# Reshaping a minibinder for a cyanobacterial DUF433 protein

A loop tyrosine, with an arginine and a lysine for neighbours, marked one end of the binding site on the target, a DUF433 domain-containing protein from Cyanophyceae. From there the site ran across polar loops to a helix bearing glutamates, leucines and another tyrosine.

Target sequence: MSQAVVNIGSLITTSPDLQSGRPIIAGTGTSVRRIVTLYKQGDSADKIVADKPYLTLAQVHAALAYYYANQQIIDQDLEAEATEYERLASQLS

Starting minibinder, 87 residues: MNAEEYYKLAKEIFEKREAELKAEGVSESKLKLIRRFFNRGLDLFEDEVSGVLAGKPTYSEEEEREARELFDGFLRELERKIEKVLQ

In silico complex, binder last:
């Protein structure tokens, strides 16, 4: 059985109904941000798939490639999220 | 229900809860913190429920129950955090 050639770009998409419209792995609710967070914590793509067996290595690597192609924007989003959360939480303690 | 349907239900529940809190006079900075708790919790729920539902054309009764339990747990944790903010 021959397989259609996978367009790597199609592995990453957005949905207004998931993750507040942030990039996700197509067909899942798992965001590129989540994969990047695990990767920065030291998890290899193999470990990520072992922990999330509904994902393939191609999907995980596509998320990482997407991240490196958009690294500045995604890193700024992660940084802004953490900073704003801590700011609001400290104001209410 | 699939993940997208859970997302829409979560948003409806939260928007109603947020309107109630606003009508009760909860400050804008507390509302912003509560909204961030909701968004962060929803992101985690969507990731967790993917482990139960993603990549499947249909779901067993057990899978549907597990997804519902994850959703209910998310809502309980959100309410606990709201109560703590309002304390």
């Amino acid at each position: 059985m021959s397989q259609a050639v996978v367009n790597i770009g199609s592995l990453i998409t957005t949905s207004p109904d998931l993750q507040s419209g942030r990039p996700i792995i197509a067909g899942t609710g798992t965001s590129v941000r989540r994969i990047v967070t695990l990767y920065k914590q030291g998890d290899s793509a193999d470990k990520i798939v072992a922990d999330k067996p509904y994902l393939t290595l191609a999907q995980v690597h596509a998320a990482l490639a997407y991240y490196y192609a958009n690294q500045q924007i995604i890193d700024q989003d992660l940084e802004a999220e953490a900073t704003e959360y801590e700011r609001l939480a400290s104001q209410l303690s | 229900m699939n993940a997208e349907e859970y997302y829409k239900l979560a948003k409806e529940i939260f928007e109603k809860r947020e309107a109630e809190l606003k009508a009760e006079g909860v400050s804008e900075s507390k509302l912003k913190l509560i909204r961030r708790f909701f968004n962060r919790g929803l992101d985690l729920f969507e990731d967790e429920v993917s482990g139960v539902l993603a990549g499947k054309p249909t779901y067993s009764e057990e899978e549907e129950r597990e997804a519902r339990e994850l959703f209910d747990g998310f809502l309980r944790e959100l309410e606990r955090k709201i109560e703590k903010v309002l304390q």

The binder's second helix spanned the site, from target Y54 to target L92, while its first helix rested against target D17 and L18. All structures and outcomes here were computed, and none was measured in an experiment. Each round mutated the binder and compared the result with the baseline, the best design up to that point.

## Round 1: R36K, E46H, D47Y

Binder R36 lay against target E81, E84 and L88, and binder E46 hydrogen-bonded to target Q19. Binder D47 formed salt bridges with target R34 and K52 and hydrogen bonds with T30 and Y54. With all three replaced, predicted binding was reduced. No reliable pose emerged, but the loss of D47's charge was a plausible contributor.

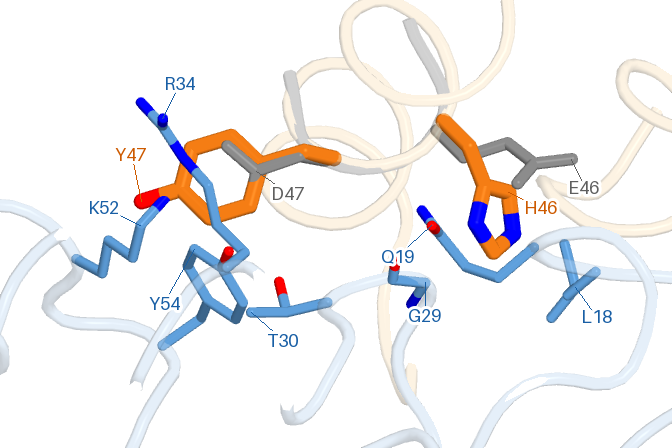
D47Y and E46H overlaid on the baseline pose near target Q19, R34 and Y54, with old side chains gray, new ones orange and target residues blue. Throughout, dashed lines are the polar contacts of just the one model drawn; the text follows the consensus of the predictions, so the two can differ.

## Round 2: A3M

Binder A3 only grazed target L18. Methionine there came out behind in the prediction. The complex was too uncertain to interpret, and so slight a contact offered no explanation.

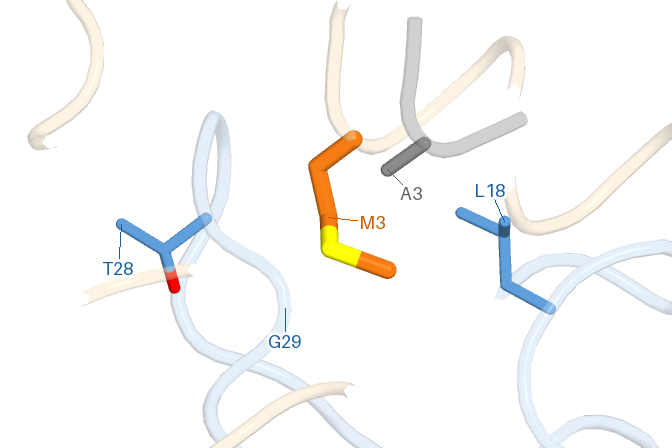
A3M beside target L18, T28 and G29.

## Round 3: E46I

Isoleucine replaced binder E46, which touched target L18 and hydrogen-bonded to the backbone and side chain of Q19. The mutation was predicted to weaken binding, and its contacts were unresolved. Isoleucine branches close to the backbone and may have fitted this helical position poorly.

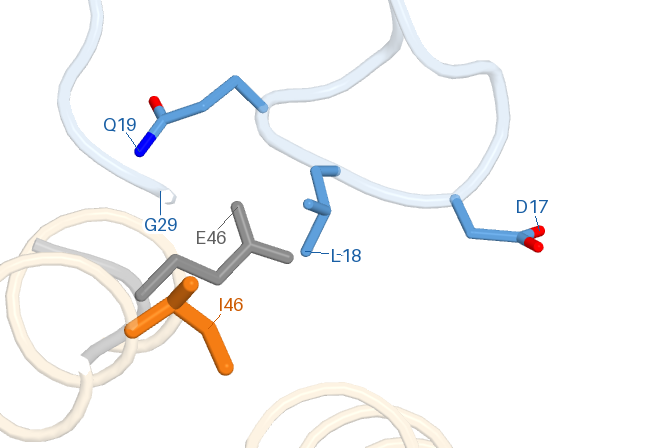
E46I near target L18, Q19 and G29.

## Round 4: S50V

Binder S50 hydrogen-bonded to the backbone of target G29 and sat against target Y54. With valine, predicted affinity decreased and the binder's placement became doubtful. Either the added bulk or the missing hydroxyl could have been responsible.

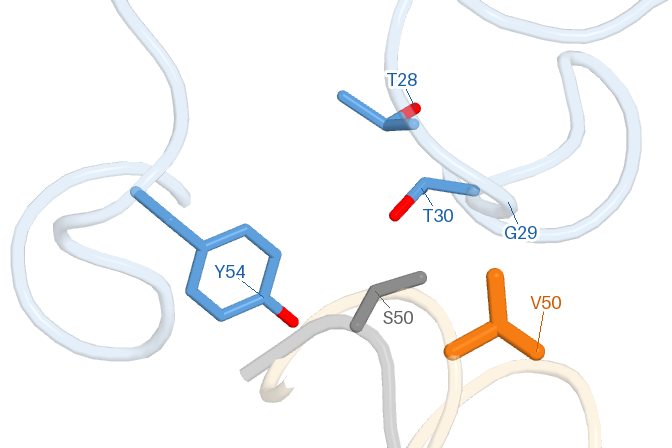
S50V beside target G29 and Y54.

## Round 5: S50A

Alanine removed the same serine's link to target G29 without adding bulk. Predicted binding was reduced. Although no dependable pose was available, this suggested that the hydroxyl itself mattered.

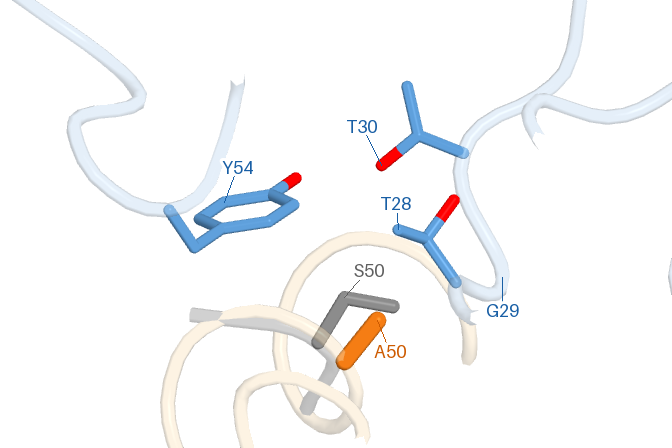
S50A overlaid on the baseline pose near target G29 and Y54.

## Round 6: A3K, K8H, D43L

Binder A3 and K8 merely brushed target L18 and D17, respectively, whereas binder D43 contacted target Q19 and formed a salt bridge with R33. Together, the mutations were predicted to diminish binding. The pose was uncertain, and this round could not separate their effects.

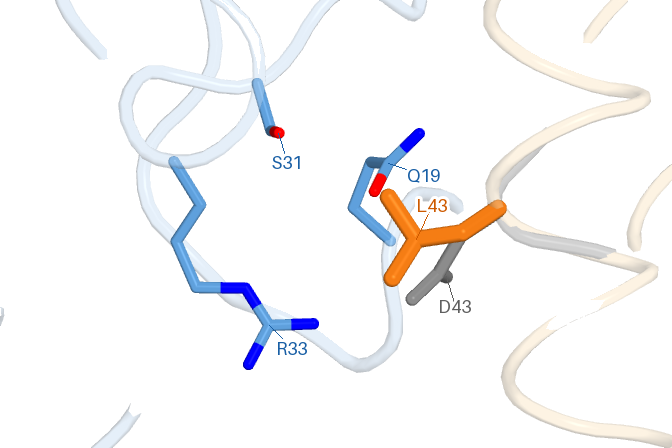
D43L overlaid on the baseline pose near target Q19, S31 and R33.

## Round 7: K8N, G51V

Binder K8 lay just within reach of target D17, as did binder G51 of target Y54. The variant fell behind in the prediction and yielded no trustworthy contacts. Valine may have crowded the tyrosine's loop, though K8N could also have contributed.

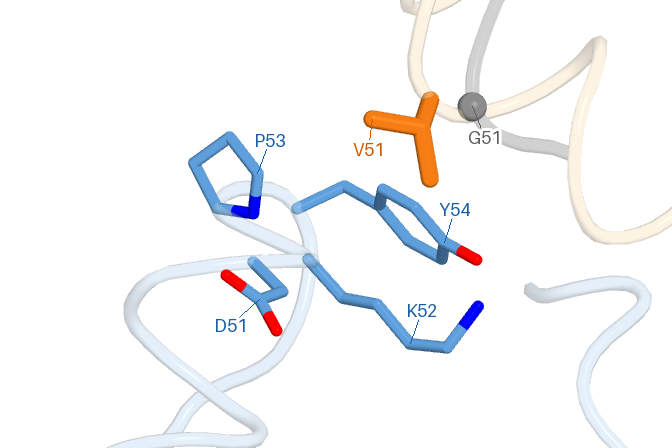
G51V beside target K52, P53 and Y54.

## Round 8: R36K, D47Y, G51R

Binder R36 touched the target's glutamate-bearing helix, binder D47 paired with target R34 and K52, and binder G51 skirted target Y54. Predicted affinity decreased, and the pose was unclear. Removing an acid while adding an arginine near basic target residues may have been electrostatically costly.

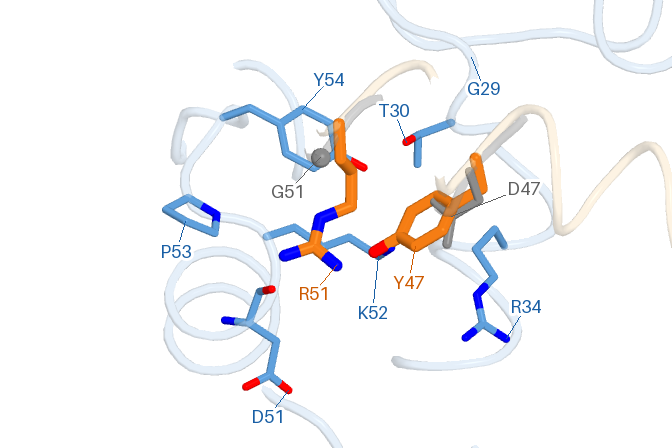
D47Y and G51R overlaid on the baseline pose near target R34, K52 and Y54.

## Round 9: D43L

Binder D43, the partner of target Q19 and R33, became leucine with no accompanying mutation. This was predicted to weaken binding. The new contacts could not be assigned, but a hydrocarbon side chain probably suited these polar neighbours poorly.

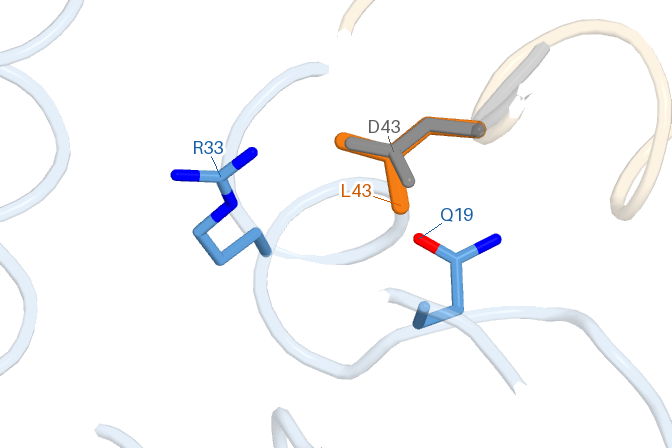
D43L overlaid on the baseline pose near target Q19 and R33.

## Round 10: R36M

Binder R36 rested on target E81, E84 and L88 without forming a salt bridge to either glutamate. With methionine, predicted affinity increased greatly, and R36M entered the baseline.

M36 packed against target E84 and Y85. Binder S29 gained a hydrogen bond to target Q91, and binder E4 escaped a like-charge contact with target D17, although binder D43 lost its salt bridge to target R33. Despite the nearby acids, position 36 seemed to reward flexible, nonpolar packing over positive charge.

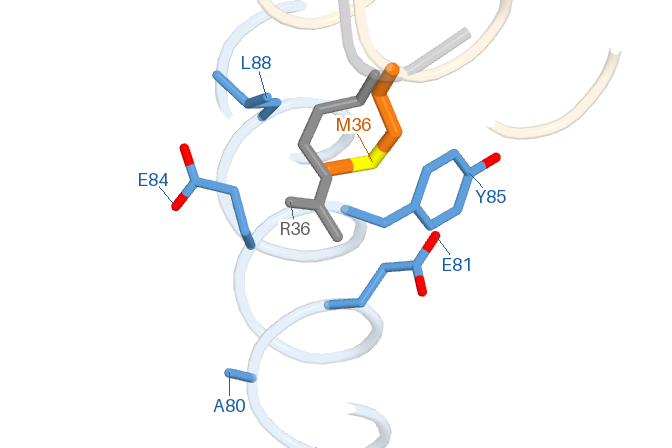
R36M among target E81, E84, Y85 and L88.

## Round 11: M36N, E46M, D47F

These mutations replaced binder M36 against target E84 and Y85, binder E46 against target L18 and Q19, and binder D47 in its polar network. The combination came out behind in the prediction.

N36 hydrogen-bonded to the backbone of target E81, M46 touched target G29, and F47 packed against target T30, R34, L38 and K52. The new contacts perhaps failed to repay the lost salt bridges and packing at position 36, but no mutation was isolated.

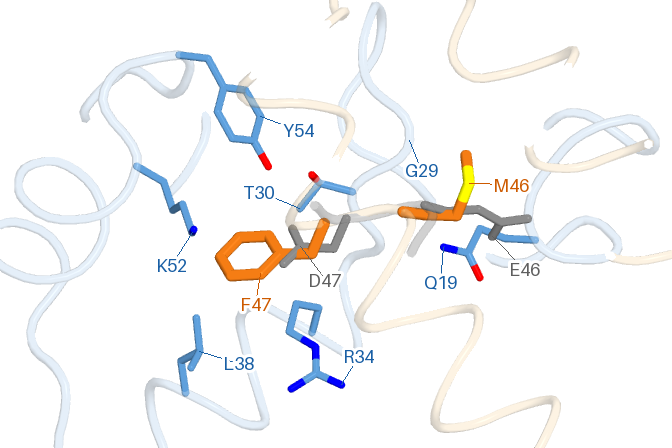
D47F and E46M near target G29, R34, K52 and Y54.

## Round 12: E46L

Binder E46 still touched target L18 and hydrogen-bonded to the Q19 backbone. Leucine was predicted to strengthen binding and was carried forward.

L46 settled against target G29, while binder E4 and Y7 gained hydrogen bonds to the target's Q19 backbone and S20, respectively. Leucine generally suits helices better than isoleucine, which might explain the contrast with round 3, although the baseline had also changed.

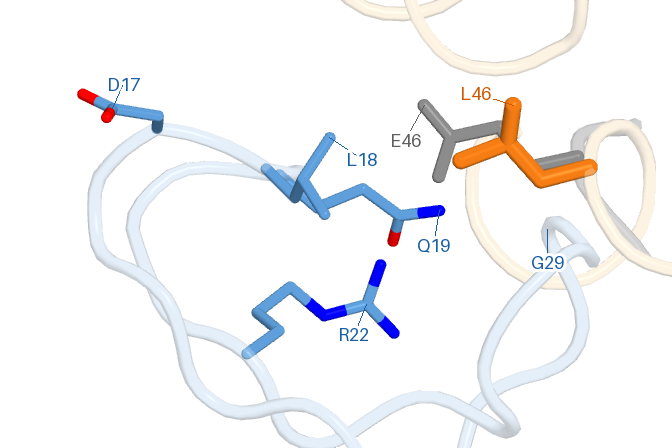
E46L near target L18, Q19 and G29.

## Round 13: K32R

Binder K32 lay along target E84 and L88, forming a salt bridge with the glutamate. Arginine left predicted binding essentially unchanged, so lysine stayed. R32 kept the bridge but approached the like-charged target R87, apparently bringing no net benefit.

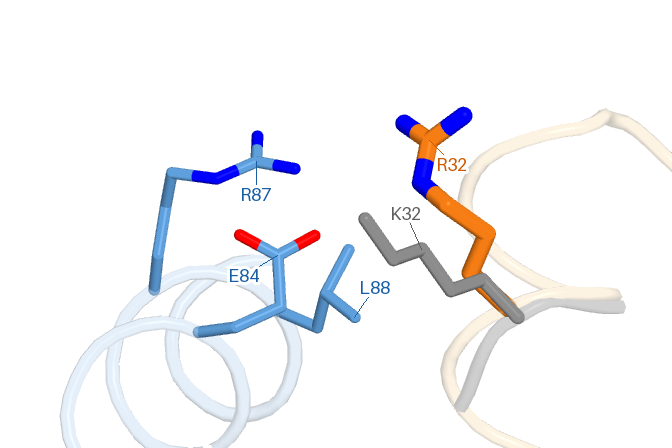
K32R beside target E84, R87 and L88.

## Round 14: E4P, M36A, R40W

Binder E4 contacted target L18 and Q19, while binder M36 and R40 both leaned on target Y85. Predicted affinity decreased sharply, leaving no credible pose. Proline could have disturbed the first helix, alanine offered little packing surface, and tryptophan may have been too large; their shares remained unknown.

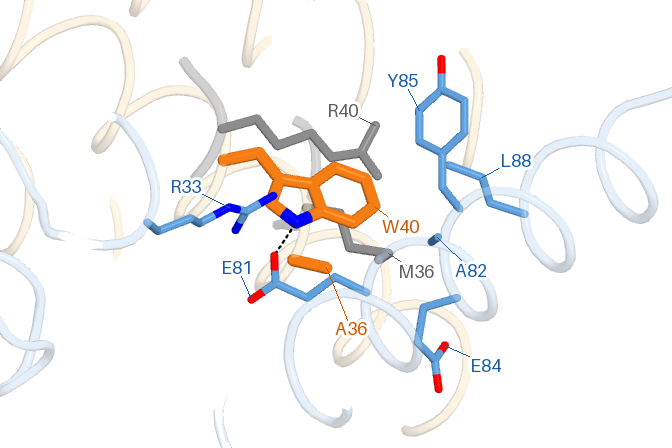
R40W and M36A near target R33, E81 and Y85.

## Round 15: L46S

Serine replaced binder L46 against target G29. Predicted binding was reduced. S46 still reached that glycine, suggesting that leucine's larger nonpolar surface or helix preference mattered more than contact alone.

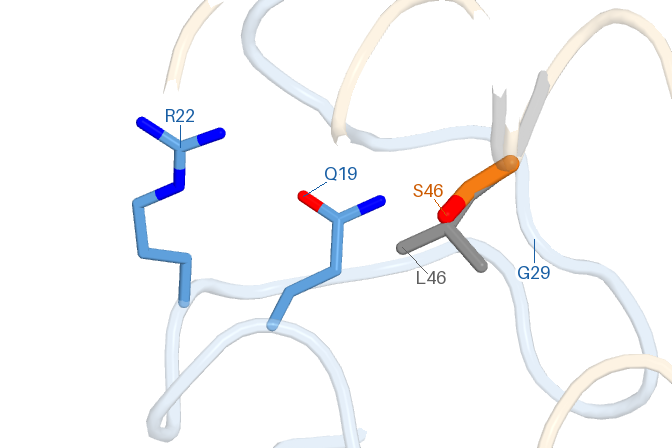
L46S near target Q19, R22 and G29.

## Round 16: S50K

Binder S50, still bonded to target G29 and resting on Y54, became lysine. This was predicted to diminish binding severely. The pose was unreliable, but alongside valine and alanine, the result pointed to a need for a small hydrogen-bonding side chain.

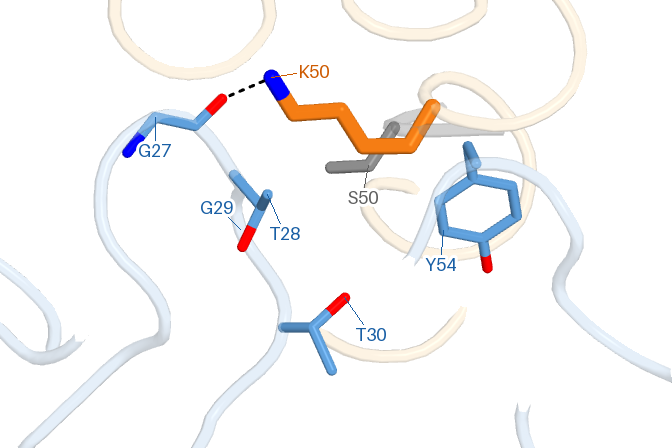
S50K beside target G29, T30 and Y54.

## Round 17: S29V, L44V

Binder S29 now had only glancing contact with target L88 and Q91, as did binder L44 with target R34. The double mutant came out ahead in the prediction and became the baseline.

V29 packed against target L88 and Q91, whereas V44 remained marginal. Added nonpolar contact at position 29 was the likelier cause, though neither mutation was tested alone.

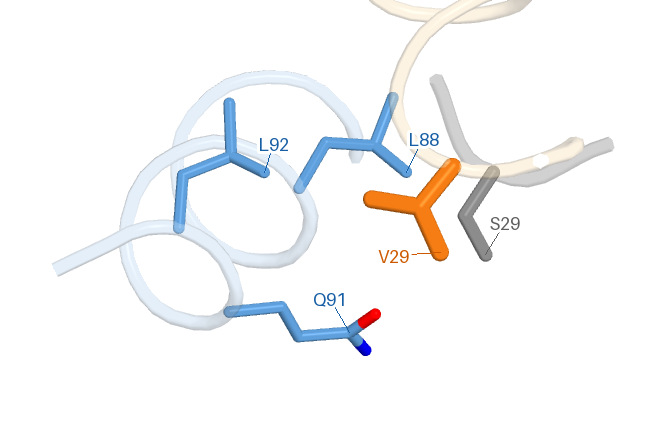
S29V beside target L88, Q91 and L92.

## Round 18: Y7T, D43E, V44L

Binder Y7 contacted target Q19 and S20, and binder V44 grazed target R34. In this baseline, binder D43 paired with target R22 and hydrogen-bonded to S31. Predicted binding was improved, and all three mutations were kept, restoring the original leucine at 44.

E43 retained the bond to target S31, contacted Q19 and formed a salt bridge with R33, despite nearing target E81. L44 packed against target R34, while T7 scarcely reached the target. Glutamate's extra reach may have helped, but the gain belonged to the set.

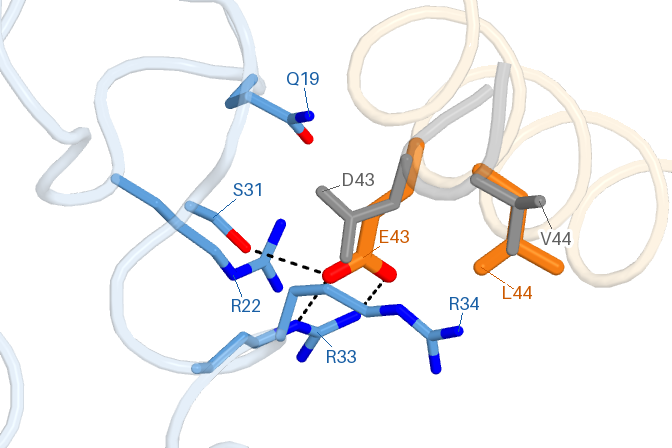
D43E and V44L near target Q19, S31, R33 and R34.

## Round 19: F37D

Aspartate replaced binder F37, whose ring lay against target Y85. Predicted affinity held about level, and the baseline kept phenylalanine. D37 hydrogen-bonded to the same tyrosine, perhaps offsetting the lost packing.

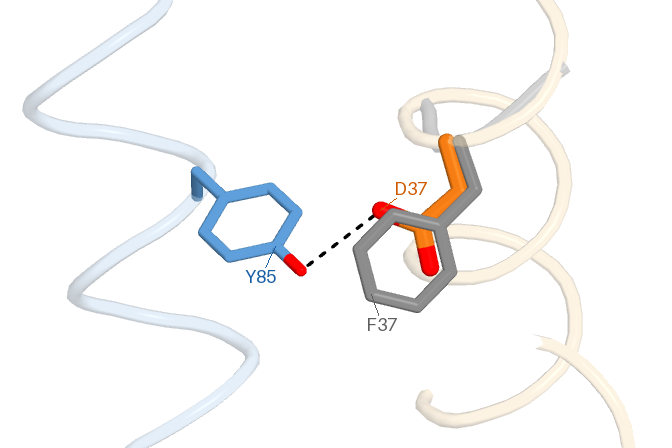
F37D beside target Y85.

## What the predictions favored

The best design came from round 18 and carried Y7T, S29V, R36M, D43E and E46L. Its predicted binding was far stronger than that of the starting design.

Final sequence: MNAEEYTKLAKEIFEKREAELKAEGVSEVKLKLIRMFFNRGLELFLDEVSGVLAGKPTYSEEEEREARELFDGFLRELERKIEKVLQ

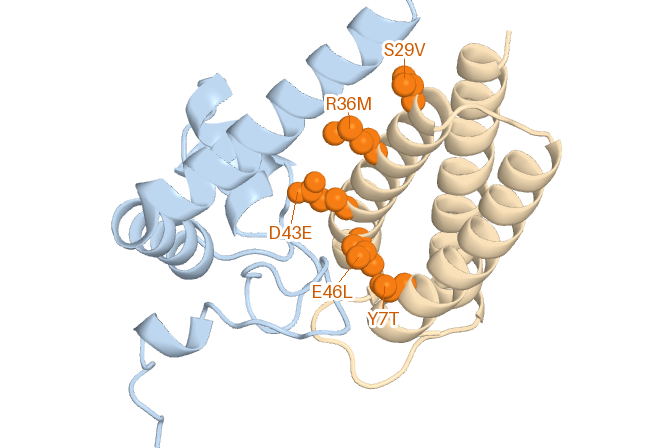
The final complex, with the target pale blue, the binder pale orange and side chains that differ from the start shown as orange spheres.

The binder's second helix carried most of the interface. Facing the target helix from E81 to L92, the predictions favored nonpolar packing: most clearly methionine at binder position 36, and probably valine at 29. Binder position 32 accepted lysine or arginine, and 37 accepted phenylalanine or aspartate.

Toward the target's loops and basic residues, they favored an acid at binder position 43, leucine at 46 against target G29, and serine at 50 to bond with that glycine's backbone. Aspartate at 47 also appeared worth keeping for target R34, K52 and Y54, although it was only ever replaced alongside other mutations.

The predictions argued against leucine at binder position 43, isoleucine or serine at 46, methionine at 3, and every replacement tried at 50, especially lysine. More tentatively, they disfavored aromatic rings at 47 and bulky side chains at 51.